# Reviewing an antibody Fv against a bacterial lactose/cellobiose IIA subunit

The target is the IIA subunit of a lactose/cellobiose transporter from Bacillota, part of the phosphotransferase system that bacteria use to import sugars. The binder is an antibody Fv, and residues are numbered sequentially along each chain shown.

Target: MNIHENAFSIILHSGNARSKTMQALQSAREQQFSEADNLLEEAEKEINVAHKVQTEMIQSNARGEEINLSILLIHAQDHLMTAMLAIDLAKEILLLHKDKVQK

Starting design, heavy-chain then light-chain: VH: QVQLVESGGNVVQPGRSLRLSCTASGFTFSKYNMHWVRQAPDKGLEWVAIILTEDGITFYADSVKGRFTISRDNSKDTLYLQMNSLRAEDTAVYYCAKAKYEGYGDRIMDVWGQGTTVTVSS VL: DIQMTQSPSTLSASVGDRVTITCRASQSIEDYLAWYQQKPGKAPKLLIYKADDLESGVPSRFSGSGSGTEFTLTISGLQPDDFATYYCQQYYNGFTFGQGTKVEIK

Modelled complex:
Amino acid sequence: MNIHENAFSIILHSGNARSKTMQALQSAREQQFSEADNLLEEAEKEINVAHKVQTEMIQSNARGEEINLSILLIHAQDHLMTAMLAIDLAKEILLLHKDKVQK
Amino acid sequence: QVQLVESGGNVVQPGRSLRLSCTASGFTFSKYNMHWVRQAPDKGLEWVAIILTEDGITFYADSVKGRFTISRDNSKDTLYLQMNSLRAEDTAVYYCAKAKYEGYGDRIMDVWGQGTTVTVSS
Amino acid sequence: DIQMTQSPSTLSASVGDRVTITCRASQSIEDYLAWYQQKPGKAPKLLIYKADDLESGVPSRFSGSGSGTEFTLTISGLQPDDFATYYCQQYYNGFTFGQGTKVEIK
């Protein structure tokens, strides 16, 4: 498995998760809560894929395979972490939107 | 109405350089990831490169890494492929393709151009 | 790299037949798979993405199935317009096409 290819894959999956999350917030502002929920589920799926790729790299290193640290890999970790945080915050923001309408 | 048009294909000798262009219309070019894909005569499809929207990060197939450069000019709605140190095995029809969805994470190729032919022969 | 293997390489069929093309991945790609149709001298056309989602404008006789490592493209009631070469492509990690399946008129 190409370590550079894995870093790029983490960037892409994390990026798609971030995009879906921002779209969910837009749907929430328009009170389209079913669509917002679906978009967050899609974002979670993308994050899970990025996480699996990261986990496989960590497990390969534990088995004695060398990991080439690079700026691209570091950038990939930043994308993954910020996308995970964005999803967590978006879930709270969605709840605020739902509470506002239901009151 | 979404359209991609490749140009710049030519017959060149091994070791030479060539620059391909792909002009886009009918969508907001700057918001979409863009790809190059090639097909050698009577062969299957081979992915070549991607350039992301936003920060312009690029990724290449091993077969072209170090020789080809993908780039874009969002002010001209144009994608480029600079091909250096061309080899006979680079002979192919080159297609550009756009990602289906906006955002730098998408990579499904929903619209393709008609292709431009590159022939590398001595 | 994730390798994609299609079978059969060539398939002969008649109008009205039900045909099935198989694509196998060297490792799990979950549902990150697309199918393309290509006619001679033309660019590929997206048929299916996410293993089973039909692209807008594609006839409903096309369907996809599978997840993980094994996927199928099915054409129910083959039409004259469907004689073409079909490619699968993974986009889970990197971008890899299968070698193609040519569907020919019997």

Every structure and every effect on binding described here is computed by a prediction model; nothing has been measured at the bench.

## The site

The binder sits on a helical surface of the target. F8, I11 and L12 form a greasy patch, with H75 and H79 close by. Around it lie charged residues: E5, E46 and E56 are acidic, while R18, K45 and K52 are basic. In the starting design, heavy-chain CDR-H2 and CDR-H3 cover the greasy patch and the histidines, and the light-chain reaches H13, V49 and the lysines. Each round below edits the incumbent, the best design so far.

## Light-chain CDR-L3 and heavy-chain CDR-H3

Round 1 edits light-chain Y92W. In the incumbent, Y92 packs against target V49, and its backbone hydrogen-bonds to S9 and H13. Against the target, the Y92W variant is predicted to perform worse than the incumbent, which stays. W92 keeps V49 and adds packing on H13, but its backbone loses S9. Elsewhere, light-chain E30 loses its salt bridge with K52, and two heavy-chain hydrogen bonds to target histidines disappear. The bulkier ring may be disturbing its surroundings.

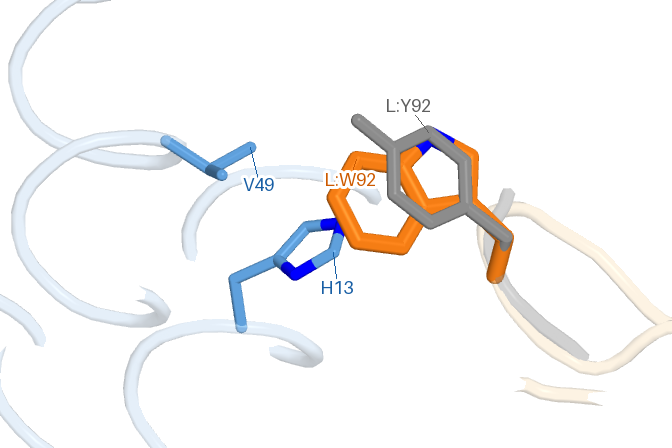
Light-chain Y92W near target H13 and V49, with the old side chain in gray, the new one in orange and the target's residues in blue. Each close-up shows one of several predicted models, with close polar atoms joined by dashes; the text follows the consensus of the predictions, so the two can differ.

Round 2 edits heavy-chain R107Q, in CDR-H3. R107 packs on target L12 and H13 and hydrogen-bonds to H13. Incorporating R107Q is expected to boost affinity, and the edit is carried forward. This is not a matter of more contacts at the position: Q107 keeps only L12. Nearby, Y104 now also packs on L12, and the backbone of G105 hydrogen-bonds to N16. A shorter, uncharged side chain may simply sit more easily beside the greasy L12.

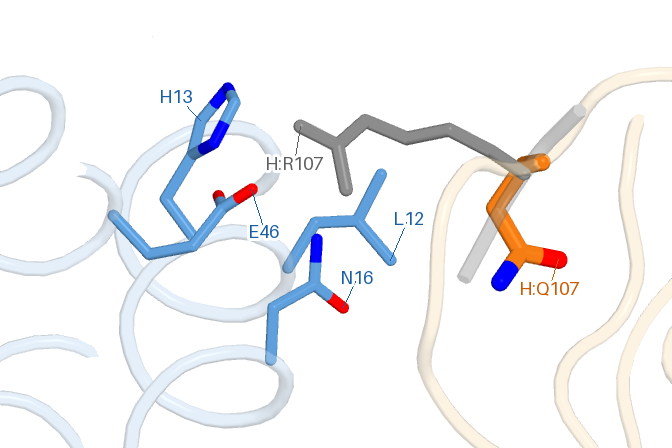
Heavy-chain R107Q near target L12, H13, N16 and E46.

## CDR-H2 and its neighbours

Round 3 combines heavy-chain I50T and F59Q with light-chain Y32F. I50 packs on target F8, and F59 on H4, E5 and F8. Y32, in CDR-L1, packs on H13, E46 and V49 and hydrogen-bonds to K45 and E46. Of the two, the incumbent is the predicted better binder, so none of the three edits is kept. T50 still meets F8, Q59 holds only F8, and F32 keeps its packing but has no hydroxyl to bond with K45 or E46. Lost aromatic surface and lost polar contacts could both contribute; the round cannot separate them.

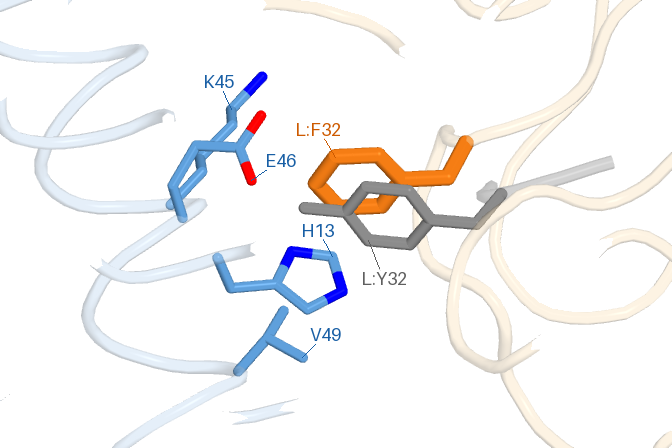
Light-chain Y32F near target H13, K45, E46 and V49.

Round 4 combines heavy-chain L52F, F59W and Y104L. L52 packs on target F8 and L12, F59 on H4, E5 and F8, and Y104 on L12, G15 and N16. The combination within the binding region strongly disfavors binding in the prediction, and the incumbent stays. F52 and W59 keep their predecessors' contacts. L104 packs only on G15, though its backbone gains a hydrogen bond to the backbone of N16. Losing the broad tyrosine ring is a plausible cost, but the blame cannot be assigned from this round alone.

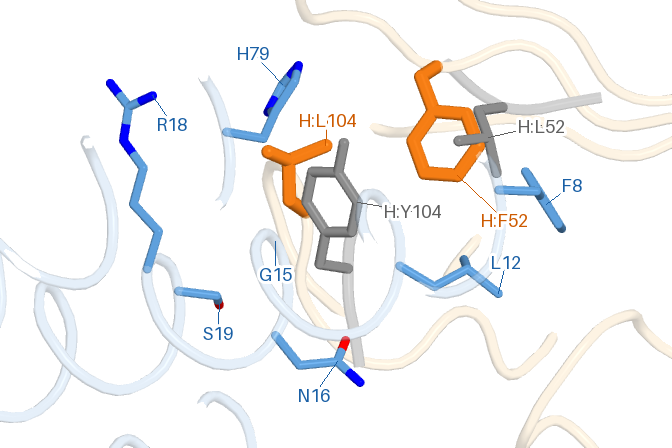
Heavy-chain Y104L and L52F near target F8, L12, G15, N16, R18, S19 and H79.

## Light-chain CDR-L3 beside E5 and S9

Round 5 edits light-chain N93K. N93 packs on target E5 and S9 and hydrogen-bonds to N6. It is N93K that is being evaluated, and the resulting binder is predicted to be tighter than the incumbent, so it takes that place. K93 keeps all the old contacts, adds packing on N6 and V53, and forms a salt bridge with E56. A positive charge plausibly suits this part of the target, where E5 and E56 are both acidic.

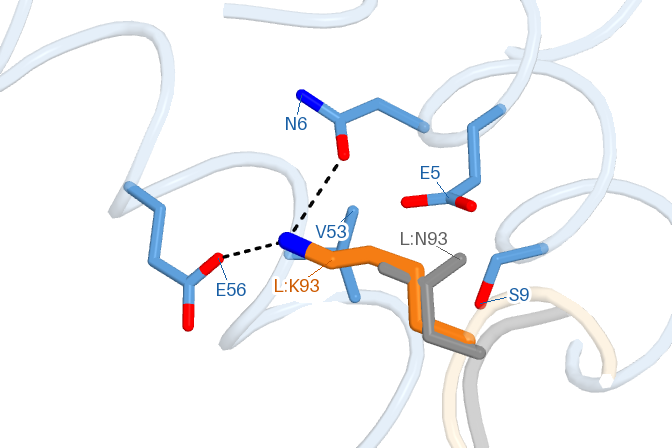
Light-chain N93K near target E5, N6, S9, V53 and E56.

## CDR-H2 and CDR-H3 around the histidines

Round 6 combines heavy-chain D55F and F59W with light-chain Y91D. D55 hydrogen-bonds to target H75, F59 packs on H4, E5 and F8, and Y91 grazes H13. Against the target, this triple variant is predicted to perform far worse than the incumbent, which stays. F55 packs on H75 but cannot hydrogen-bond through its side chain, W59 loses H4, and D91 makes no more of H13 than Y91 did. The lost polar contact at H75 is one candidate cause among three edits.

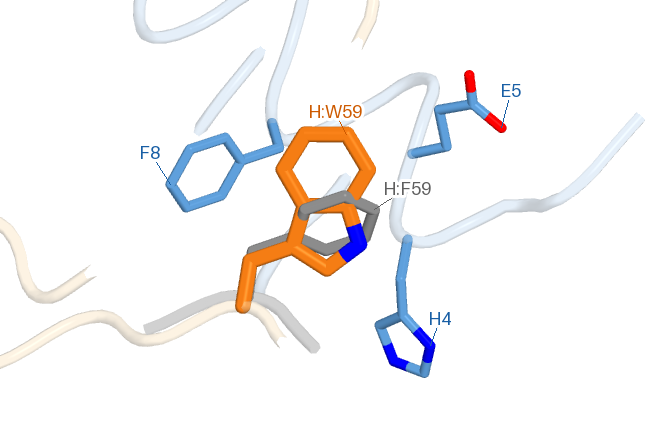
Heavy-chain F59W near target H4, E5 and F8.

Round 7 combines heavy-chain D55E, I57L and E102S. D55 hydrogen-bonds to target H75, I57 packs on F8, I11 and L72, and E102 has no steady target contact. Incorporating all three is predicted to leave affinity about where it was, and the incumbent stays. E55 keeps the bond to H75 and also packs on it, L57 retains only I11, and S102 touches nothing steadily. Gains and losses may cancel here.

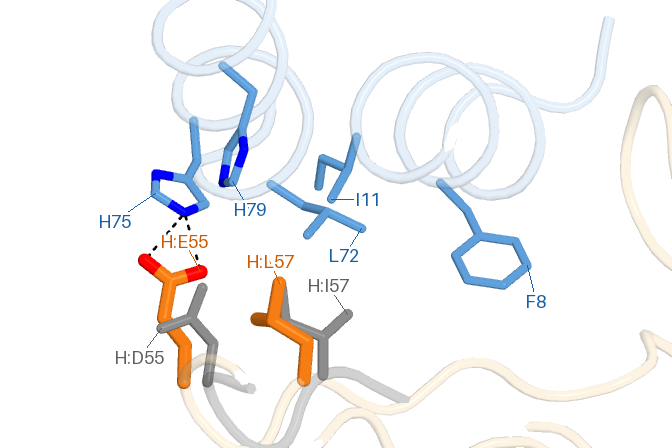
Heavy-chain I57L and D55E near target F8, I11, L72, H75 and H79.

Round 8 combines heavy-chain Y104L and D106L with light-chain D31L. Y104 packs on target L12, G15 and N16; D106 lies close to E46, which carries the same charge; D31 makes a salt bridge with K45. Of the two, the better binder is predicted to be the incumbent, by a wide margin. L104 again packs only on G15, L106 packs on N16, and L31 has no steady contact. Removing the D106–E46 repulsion does not rescue the set, perhaps because the tyrosine ring and the salt bridge go at the same time.

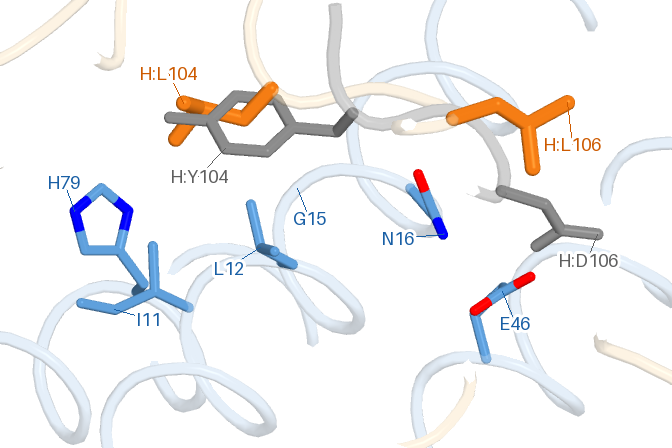
Heavy-chain Y104L and D106L near target I11, L12, G15, N16, E46 and H79.

Round 9 edits heavy-chain D55G alone, removing the side chain that hydrogen-bonds to target H75. D55G disfavors binding in the prediction, and the incumbent stays. G55 has no steady contact; I57 also loses I11, and the light-chain Y92 backbone loses S9. With no side chain, glycine has nothing to offer H75, the likeliest reason for the drop.

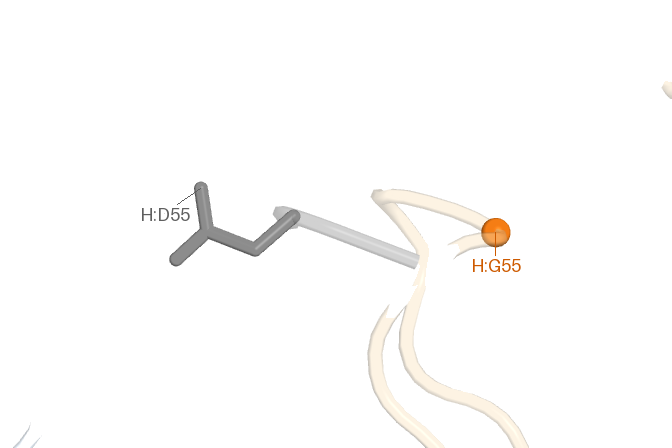
Heavy-chain D55G, with no target residue close enough to be drawn.

## CDR-L2, CDR-H2 and CDR-L3, one position at a time

Round 10 edits light-chain D53E, in CDR-L2, where D53 has no steady target contact. The resulting binder is predicted to be about as tight as the incumbent, which stays. E53 has no steady contact either, and the charge is unchanged, so a flat result is unsurprising.

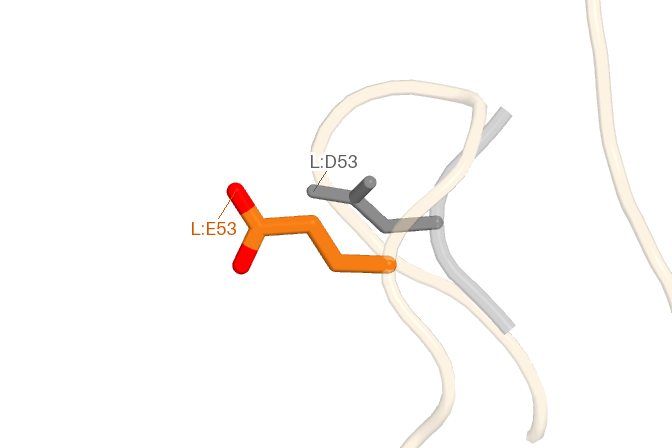
Light-chain D53E, with no target residue close enough to be drawn.

Round 11 edits heavy-chain I57L. I57 packs on target F8, I11 and L72. Against the target, the I57L variant is predicted to perform on par with the incumbent, which stays. L57 keeps I11 and L72 but gives up F8. The two side chains are equally greasy and similar in size, which may be why the exchange costs so little.

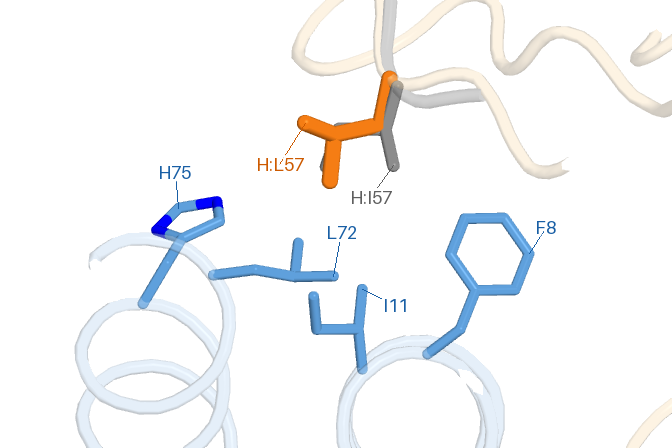
Heavy-chain I57L near target F8, I11, L72 and H75.

Round 12 combines heavy-chain L52M with light-chain Y92V and K93Y. L52 packs on target F8 and L12; Y92 packs on V49, with backbone bonds to S9 and H13; K93 reaches E5, N6, S9 and V53 and pairs with E56. Incorporating the three is expected to reduce affinity, and the incumbent stays. M52 loses L12, V92 loses the S9 bond, and Y93 packs on M1, V49 and V53 without any salt bridge to E56. Losing the lysine's charge is a reasonable suspect, not an isolated one.

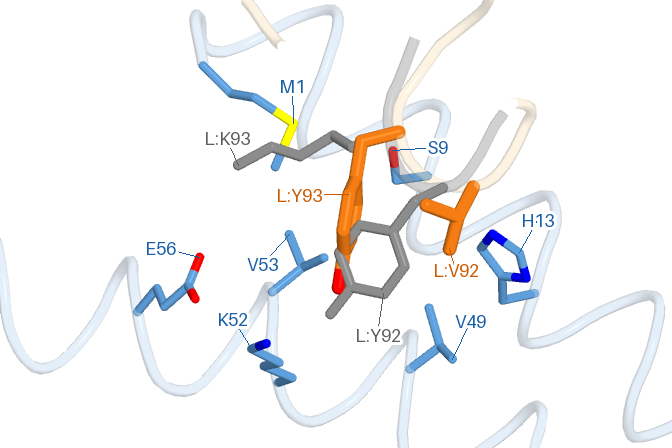
Light-chain K93Y and Y92V near target M1, S9, H13, V49, K52, V53 and E56.

Round 13 edits heavy-chain F59Y. F59 packs on target H4, E5 and F8. Of the incumbent and this variant, neither is predicted to be the better binder, and the incumbent stays. Y59 keeps all that packing and adds a hydrogen bond to E5. The contacts do not explain why the extra bond brings no predicted gain.

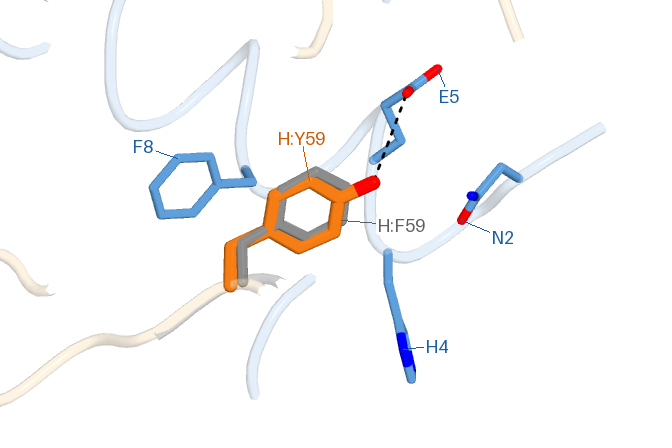
Heavy-chain F59Y near target N2, H4, E5 and F8.

Round 14 edits light-chain Y91F. Y91 only grazes target H13. Y91F is predicted to have a neutral influence on binding, and the incumbent stays. F91 grazes H13 just as lightly, and although the neighbouring Y32 loses its hydrogen bond to K45, the prediction does not register a cost. The hydroxyl at 91 seems to do little for the interface.

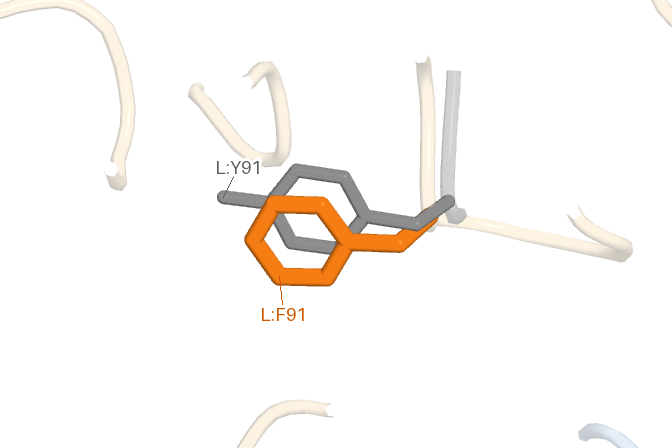
Light-chain Y91F, with no target residue close enough to be drawn.

## CDR-H2 over F8 and L12

Round 15 combines heavy-chain I50V, D55E and F59H. I50 packs on target F8, D55 hydrogen-bonds to H75, and F59 packs on H4, E5 and F8. The resulting binder is predicted to be tighter than the incumbent, and all three edits are carried forward. V50 still packs on F8. E55 hydrogen-bonds to both H75 and H79 and packs on H75. H59 keeps the old packing and adds hydrogen bonds to H4 and E5. The added polar contacts are a likely source of the gain, though no single edit can claim it.

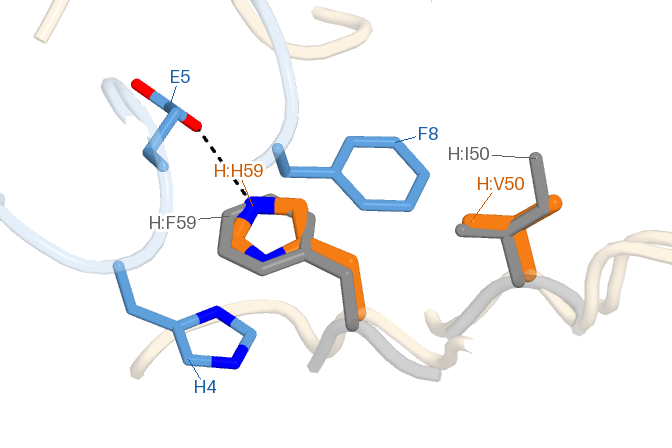
Heavy-chain F59H and I50V near target H4, E5 and F8.

Round 16 edits heavy-chain L52I. L52 packs on target F8 and L12. Against the target, L52I is predicted to perform on par with the incumbent, which stays. I52 holds both residues, while Q107 lets go of L12. A greasy side chain of the same size seems an acceptable substitute.

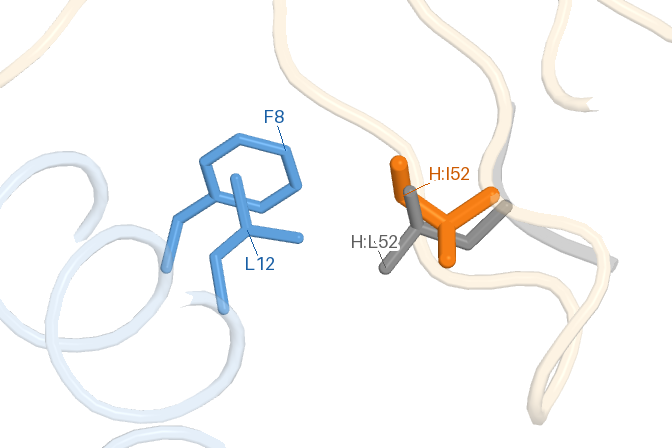
Heavy-chain L52I near target F8 and L12.

Round 17 edits heavy-chain V50H. V50 packs on target F8. Incorporating V50H is predicted to reduce affinity, and the incumbent stays. H50 packs on F8 and L12, one residue more than before, yet E55 loses H75 and H79, and the neighbouring E54 takes them up instead. A larger, polar ring may fit poorly here and unsettle the loop.

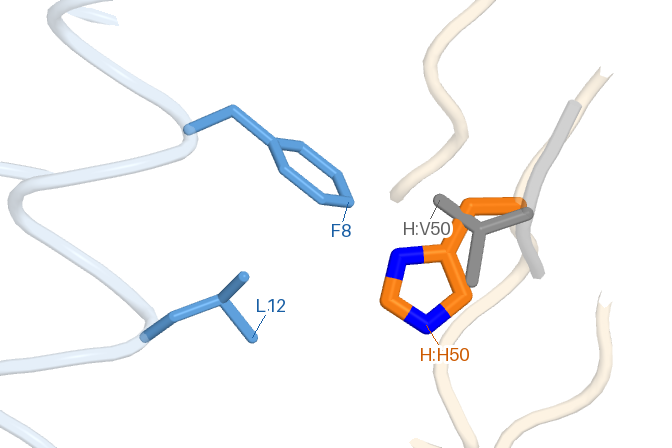
Heavy-chain V50H near target F8 and L12.

Round 18 edits heavy-chain L52F, again where L52 packs on target F8 and L12. Of the two, the incumbent is predicted to be much the better binder, and it stays. F52 keeps both contacts, but I57 loses L72, and Y104 loses L12 and N16. The extra bulk probably displaces its neighbours.

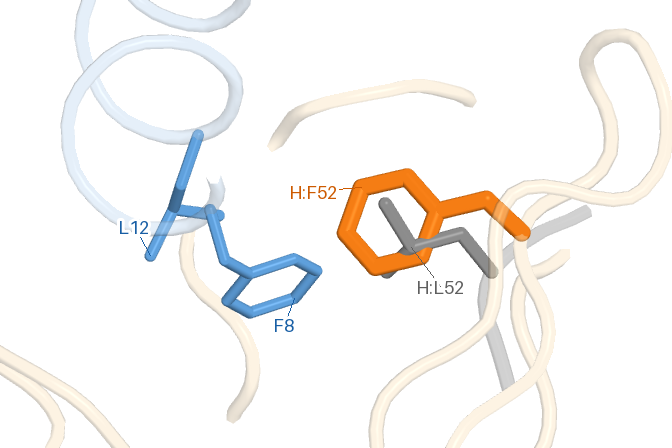
Heavy-chain L52F near target F8 and L12.

## The overall best

The overall best is the design from round 15. It carries heavy-chain I50V, D55E, F59H and R107Q and light-chain N93K, and is predicted to bind far better than the starting design.

Final design, heavy-chain then light-chain: VH: QVQLVESGGNVVQPGRSLRLSCTASGFTFSKYNMHWVRQAPDKGLEWVAVILTEEGITHYADSVKGRFTISRDNSKDTLYLQMNSLRAEDTAVYYCAKAKYEGYGDQIMDVWGQGTTVTVSS VL: DIQMTQSPSTLSASVGDRVTITCRASQSIEDYLAWYQQKPGKAPKLLIYKADDLESGVPSRFSGSGSGTEFTLTISGLQPDDFATYYCQQYYKGFTFGQGTKVEIK

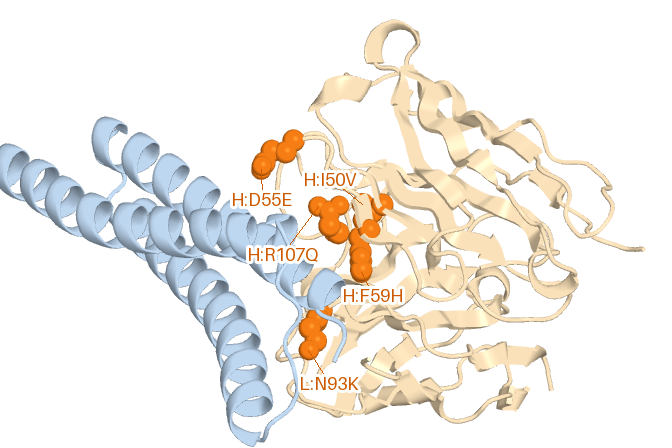
The whole final complex, with the target in pale blue, the binder in pale orange and the side chains that differ from the start as orange spheres.

## What this target wants from a binder

The predictions favor a compact, greasy CDR-H2 over F8 and L12. At heavy-chain 52, leucine or isoleucine serves and phenylalanine is a large cost. At 50, valine works and histidine does not. At 57, isoleucine and leucine are interchangeable.

Heavy-chain 55 needs a side chain that can hydrogen-bond to H75: glycine loses ground, and glutamate is at least tolerated and sits in the best design. At 59, phenylalanine and tyrosine are equivalent; histidine arrives with a gain it shares with two other edits. At 104, tyrosine is the safer choice, since both sets containing leucine fare far worse, though neither isolates it. At 107, glutamine is preferred to arginine.

On the light-chain, lysine at 93 suits the acidic surroundings of E5 and E56. Tyrosine at 92 is better than tryptophan. Keeping Y32 and D31 near K45 is sensible, but their value is only inferred from combined edits. Positions 53 and 91 tolerate the conservative changes tried, so they offer little leverage.

What to avoid is extra bulk at heavy-chain 50 or 52, even when the direct contacts survive, and the loss of polar or charged partners for H75 and E56. A contact count at the edited residue is a poor guide by itself: R107Q gives up contacts and is predicted to gain, while L52F keeps its own and is predicted to lose badly.